# Editing a minibinder against ADP-ribose pyrophosphatase

The target is ADP-ribose pyrophosphatase from the Terrabacteria group.

Target sequence: MGYLQDLRALVGHRPLILPGACALLIDPCGRLLMHRRLDNGLYGIPGGTMEPGERLEETARRETLEETGYAAGELRLLGVYSGPALFYCYPNGDETYHVTAAYICTDFKPVSTDLDGESLSPEFFPLVSLPEAVSPPIVPILRDLQALWLPKQNAADAHP

Starting binder sequence: SLPKEIEKIMKKIVEYAKSIENINPEYLWMLYFAYMMIKAIRKAVEEGKISEKEAKENLKEVIQNTIEFFELYADEDPDAKKILELLEELQKKV

In silico complex, binder last:
């Protein structure tokens, strides 16, 4: 039984604010590691909610290992994301507002991993051509990352 | 090696930018991002994951993207202009 489930038993469906972290693993060719949910086809990046006692960097490393089989080395904070784009309402009526720290990681390696597994299907995409079918909460994160990689293109397309 | 030489110079550019009083934090972020990528390229060559030719091409791309970032600000910000000049000198070595 996880921390969130225990908390829900005490507070019901009331909106909760949950801190979490995700990792942007970028290889030497400028490609981002993403994984696809097999049940809905949407692409995401490794990440999830903090467990009690974790530092945000530990959350990012733990979720990266669990979801992709990669051990993340040095992390650098890109930004902290919150607000309506990070809202999620579960099917049972539980409402959650996520506060997510996004870390860039360029130093990572596979560790005792089955990279041919189908459950998370990790795959590298060039930053210039990311998939369109992405989980909505990561859109602002990907936009900021692409601004670092394609600064003139993003400046031309930016809205004030 | 070329990636190691480029990494050393990029580290000096980062240290220069860090020394500027009230430097725009986005400039530091962009330089750190470039430095992280250059380190990843060097490590990939040392581990045999990419060739030196591939590394040279990837270094050119990282440096060019970094130059393009500072070109957005260089006309109006002397800090960005100086950093751009250092990056253009670095580009000549690749």

All structures and binding effects here are computed rather than measured.

## Trial 1: A40->M

Binder A40, in helix 2, only grazes target P28 and T106. Is binding predicted to be better with A40->M?

No, far worse, so the starting design remains the baseline. The variant has no reliable pose, perhaps because methionine overfills the narrow gap beside these target loops.

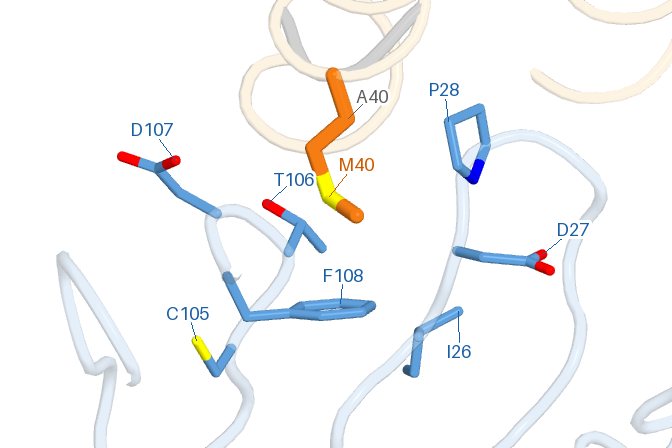
A40->M laid onto the baseline pose, with the old side chain gray, the new one orange and target residues, including P28 and T106, blue. Each close-up shows one of several predicted models, with close polar atoms joined by dashes; the discussion ignores those that don't recur across predictions.

## Trial 2: E68->K

Binder E68, in helix 3, rests against target K152. Is the predicted effect of E68->K on affinity enhancing, neutral or detrimental?

Strongly detrimental, and E68 stays. No convincing complex emerges. Reversing the charge probably sets up repulsion with the target's lysine.

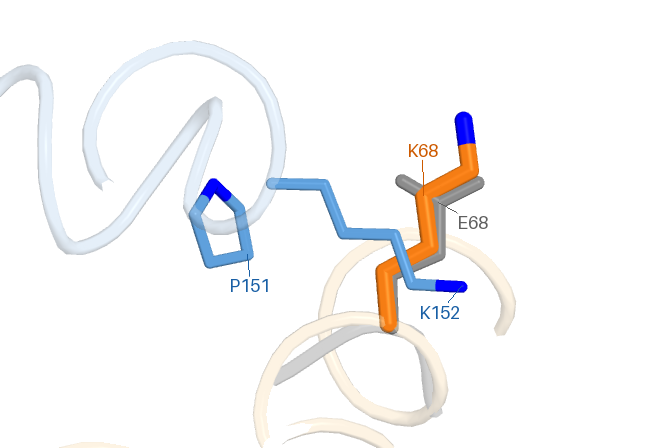
E68->K laid onto the baseline pose, beside target P151 and K152.

## Trial 3: K43->R

Binder K43, in helix 2, forms a salt bridge with target D107. Is predicted binding preserved, improved or reduced following K43->R?

Improved, and this variant becomes the baseline. Arginine keeps the salt bridge, packs against target D107 and hydrogen-bonds to the backbone of target T106. Its broad guanidinium group likely helps by engaging both loop residues at once.

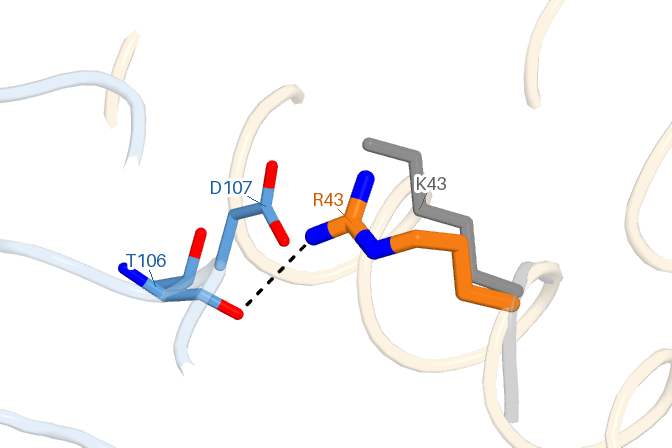
K43->R with target T106 and D107.

## Trial 4: M36->S

Binder M36, in helix 2, lies against target R76, I104 and T106, and its backbone hydrogen-bonds to that threonine. Is the M36->S variant predicted to outperform the baseline in binding?

No, it underperforms and is set aside. The binder adopts a different pose, with serine touching target F87, Y88 and C89 and hydrogen-bonding to the cysteine's backbone. Losing methionine's long nonpolar chain may undermine the original site.

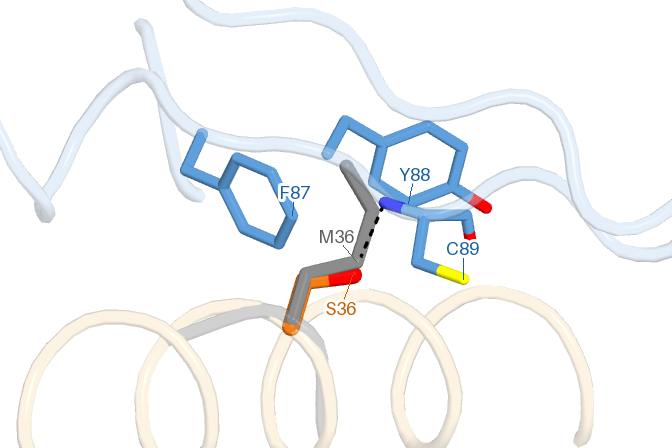
M36->S with target F87, Y88 and C89, the old binder laid onto the new pose.

## Trial 5: M37->Y

Binder M37, in helix 2, nestles against target I26, P28 and W149. Is the M37->Y variant expected to be a stronger binder?

No, it is predicted to be much weaker, and M37 stays. No dependable pose is found. A rigid ring with a polar tip probably fits this nonpolar patch less well than flexible methionine.

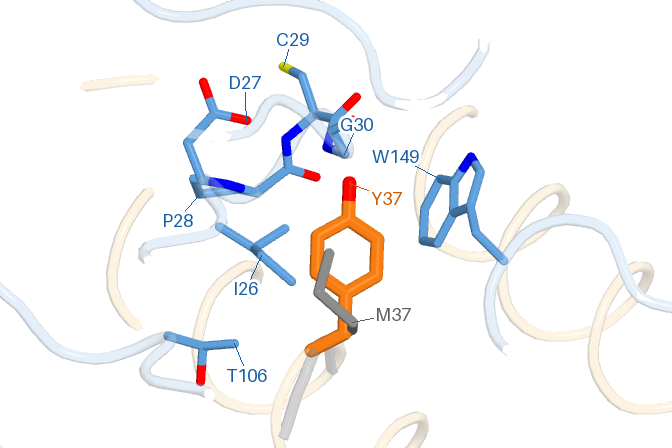
M37->Y laid onto the baseline pose, near target I26, P28 and W149.

## Trial 6: N65->S

Binder N65, in helix 3, hydrogen-bonds to the backbone of target W149. Does N65->S give better modelled binding?

No, far worse, and the baseline holds. The binder's placement becomes uncertain. Serine can form hydrogen bonds too, but may be too short to reach this partner.

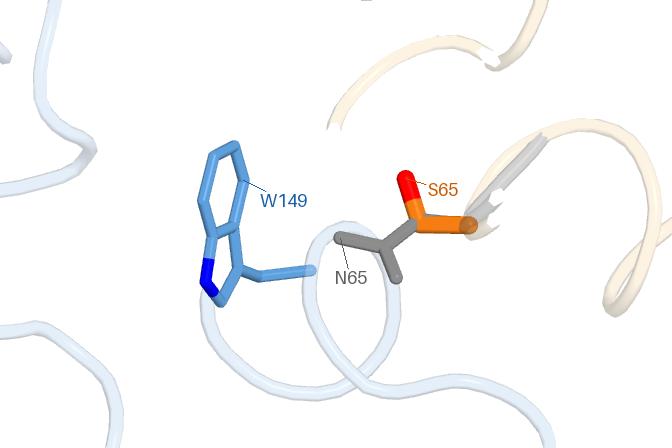
N65->S laid onto the baseline pose, beside target W149.

## Trial 7: M36->H

Binder M36 spans target R76, I104 and T106. Is M36->H predicted to enhance affinity, leave it alone or harm it?

It harms predicted affinity greatly, so methionine stays. No trustworthy pose results. Histidine's stiff, polar ring plausibly cannot follow the surface that methionine covers.

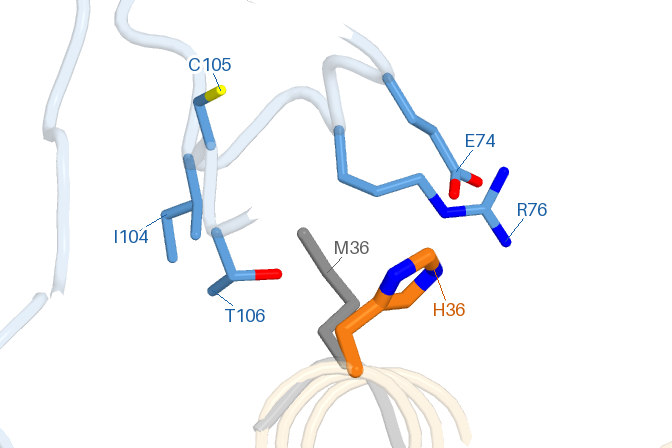
M36->H laid onto the baseline pose, near target R76, I104 and T106.

## Trial 8: R43->Q

Binder R43 holds target D107 by a salt bridge and the target T106 backbone by a hydrogen bond. Is computed binding preserved, improved or reduced following R43->Q?

Sharply reduced, and arginine is retained. The variant lacks a credible pose. Glutamine is polar but neutral, which suggests that the positive charge shared by lysine and arginine matters here.

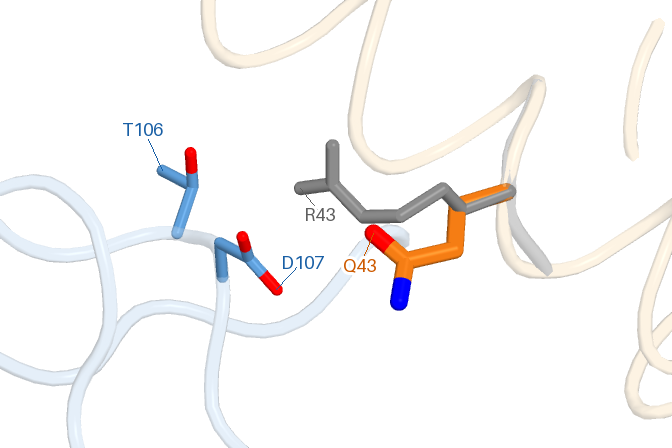
R43->Q laid onto the baseline pose, beside target T106 and D107.

## Trial 9: E5->K

Binder E5, in helix 1, makes no consistent contact with the target. Does the E5->K variant outperform the baseline in predicted binding?

No, it underperforms and is dropped. Lysine makes no lasting contact either, so the contacts do not explain the result.

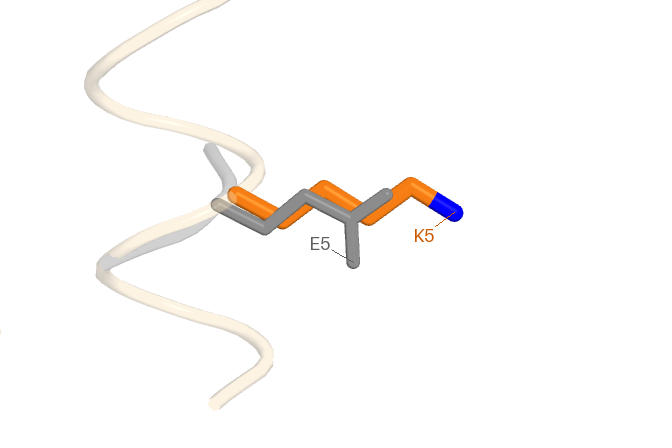
E5->K, with no target residue near enough to draw.

## Trial 10: A44->L

Binder A44, in helix 2, sits against target P28. Is the A44->L variant predicted to be a stronger binder?

No, a far weaker one, so alanine stays. The binder cannot be placed with confidence. Leucine's bulk probably keeps the helix from approaching the proline closely.

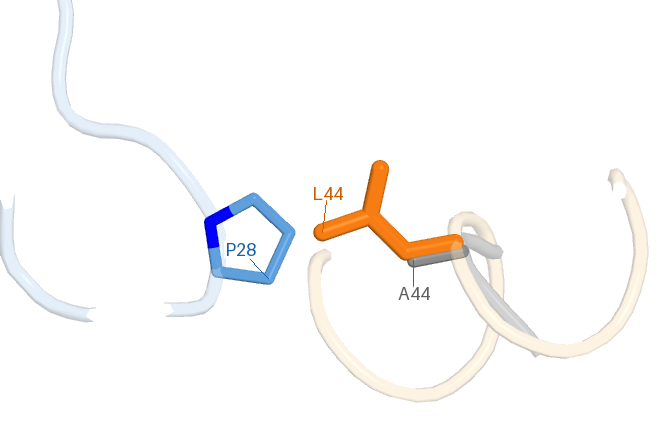
A44->L laid onto the baseline pose, beside target P28.

## Trial 11: Y32->E

Binder Y32, in helix 2, leans on R76 in a target strand. Is the binder expected to bind better with Y32->E?

Yes, better, and E32 joins R43 in the baseline. Glutamate still packs against target R76 and adds a salt bridge with it. That charge pairing is the likely source of the gain.

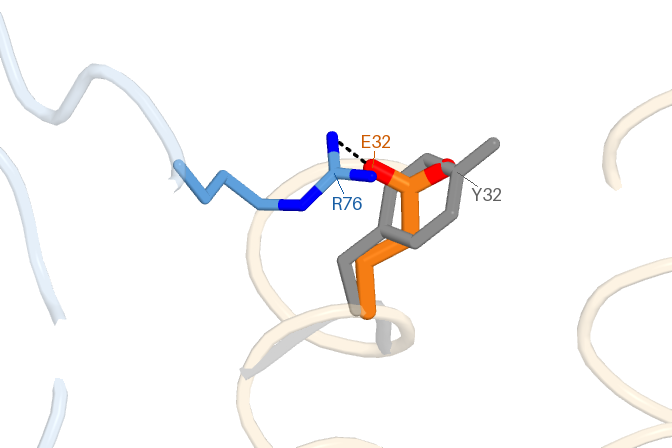
Y32->E with target R76.

## Trial 12: M36->V

In the updated baseline, binder M36 still contacts target R76, I104 and T106. Is M36->V enhancing, neutral or detrimental for modelled affinity?

Severely detrimental, and the baseline is unchanged. No reliable pose emerges. Valine is nonpolar but short, branched and less suited to helices, so hydrophobicity alone seems insufficient.

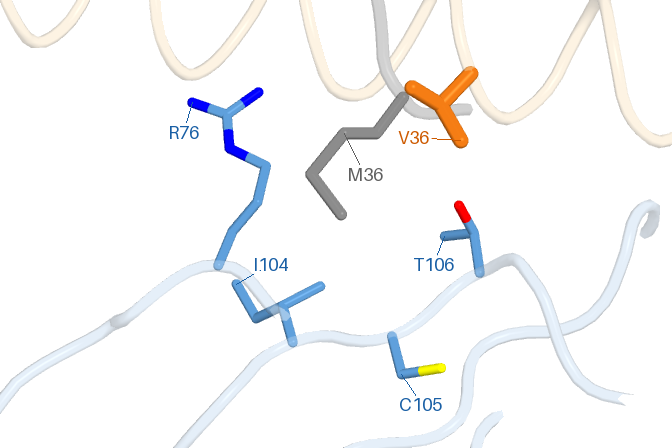
M36->V with target R76, I104, C105 and T106.

## Trial 13: E68->W

Binder E68 lies alongside K152 in a target helix. Is predicted binding preserved, improved or reduced following E68->W?

Reduced, so glutamate remains. Tryptophan touches target P151 as well as K152, but the added packing apparently cannot replace a negative charge near the lysine. This fits the larger setback when the charge is reversed.

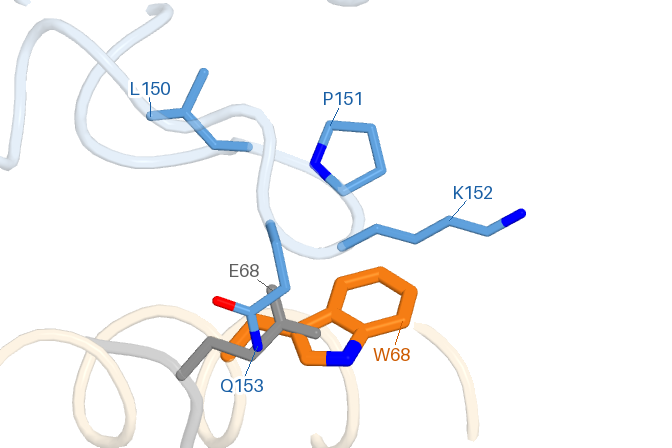
E68->W with target L150, P151, K152 and Q153.

## Trial 14: I41->M

Binder I41, in helix 2, touches target P28. Is the I41->M variant expected to outperform the baseline in binding?

No, it underperforms, and isoleucine stays. Methionine still meets the proline, but the hydrogen bond from the binder M36 backbone to target T106 disappears. The longer side chain may subtly shift how the helix sits.

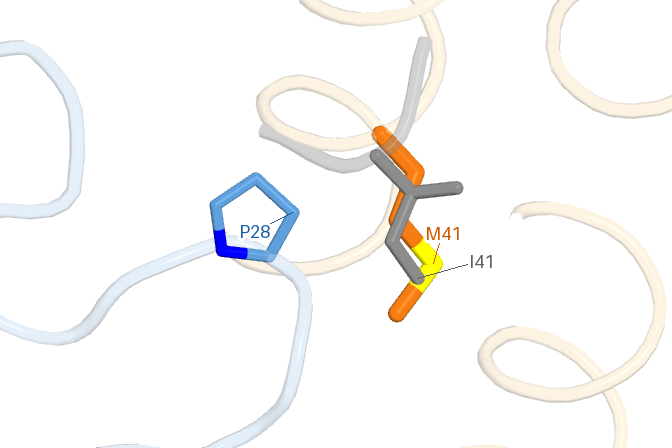
I41->M with target P28.

## Trial 15: M36->N

Binder M36 covers target I104 and neighbouring R76 and T106. Is the M36->N variant a stronger binder in the predictions?

No, it is much weaker there and is not kept. Its pose is unresolved. Together with serine, histidine and valine, asparagine suggests that this position needs length, flexibility and nonpolar character combined.

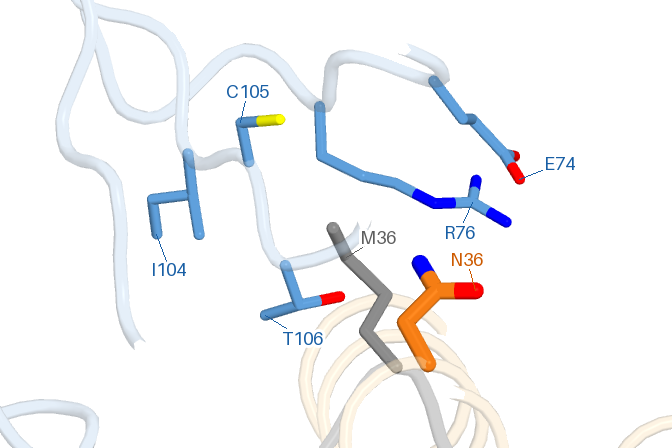
M36->N with target E74, R76, I104 and T106.

## Trial 16: N65->W

Binder N65 reaches the target W149 backbone with a hydrogen bond. Does N65->W make predicted binding better?

No, far worse, and asparagine stays. No convincing pose is found. With smaller serine and larger tryptophan both faring badly, the site probably depends on the amide's particular reach and geometry.

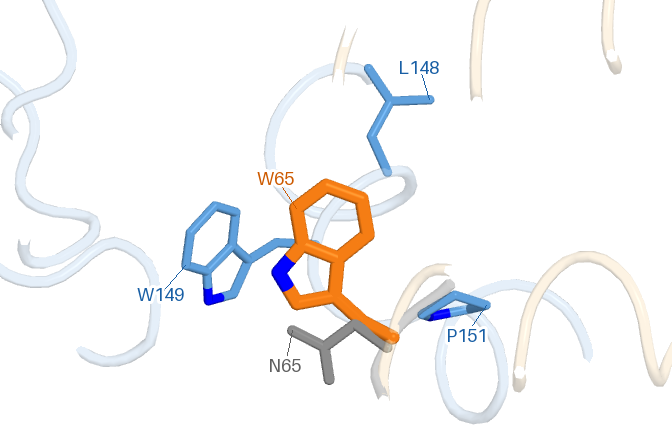
N65->W with target L148, W149 and P151.

## Trial 17: W29->L

Binder W29, in helix 2, lies across target strand residues R76, L77 and L78. Is the computed effect of W29->L on affinity enhancing, neutral or detrimental?

Strongly enhancing, and L29 enters the baseline. Leucine keeps contact with target R76 and L78, gives up L77 and gains L148. The smaller side chain may settle between the target's strand and helix more readily than the broad indole.

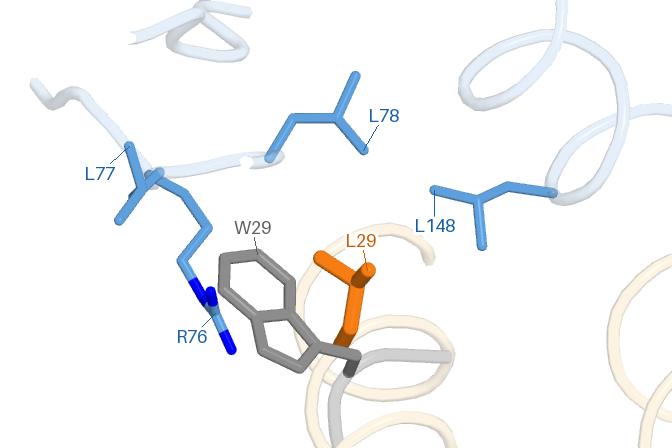
W29->L with target R76, L77, L78 and L148.

## Trial 18: I41->L

Binder I41 rests on the target loop at P28. Is modelled binding preserved, improved or reduced following I41->L?

Roughly preserved, and the baseline keeps isoleucine. Leucine also contacts the proline. Binder A40 trades target T106 for P28, and binder N58 loses its hydrogen bond to the target P28 backbone. These shifts may offset one another, with branched leucine a closer substitute than methionine.

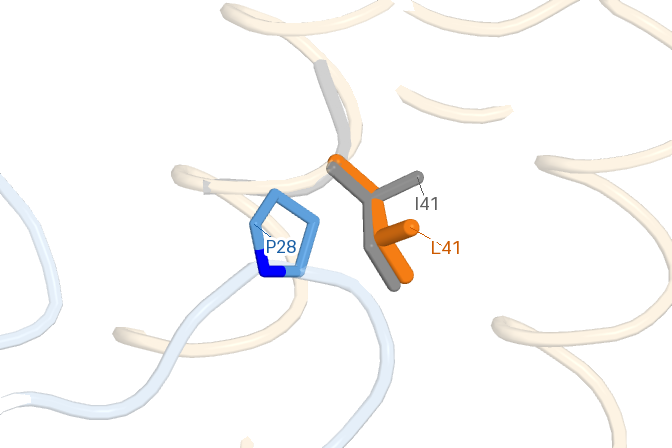
I41->L with target P28.

## The design with W29->L + Y32->E + K43->R

The best design overall carries W29->L + Y32->E + K43->R. It is predicted to bind far better than the start, and its interface is modelled with confidence.

Final binder sequence: SLPKEIEKIMKKIVEYAKSIENINPEYLLMLEFAYMMIKAIRRAVEEGKISEKEAKENLKEVIQNTIEFFELYADEDPDAKKILELLEELQKKV

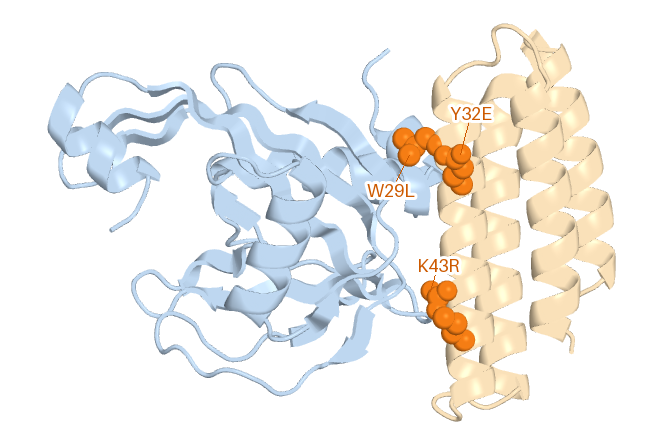
The whole final complex, target pale blue and binder pale orange, with the side chains from W29->L + Y32->E + K43->R as orange spheres.

## What this target wants from a binder

The predictions favor a closely fitted nonpolar face on binder helix 2. Leucine at 29 reaches target L78 and L148, methionine at 36 covers target I104, and methionine at 37 meets target I26, P28 and W149. Binder M30 and F33 add packing, though neither is varied. Near target P28, the binder does best with alanine at 40 and 44 and isoleucine or leucine at 41.

Around that face, the predictions favor complementary charges: binder E32 with target R76, binder R43 with target D107, and binder E68 near target K152. Binder K39 and E71 form untested salt bridges with target E74 and K152, respectively. On binder helix 3, asparagine at 65 suits the backbone of target W149.

In the binder, the predictions argue against added bulk at 40 or 44, short or polar replacements at 36, tyrosine at 37, methionine at 41 and resizing 65. They also disfavor losing the charge at 43 or 68 and, for no reason evident in the contacts, lysine at 5.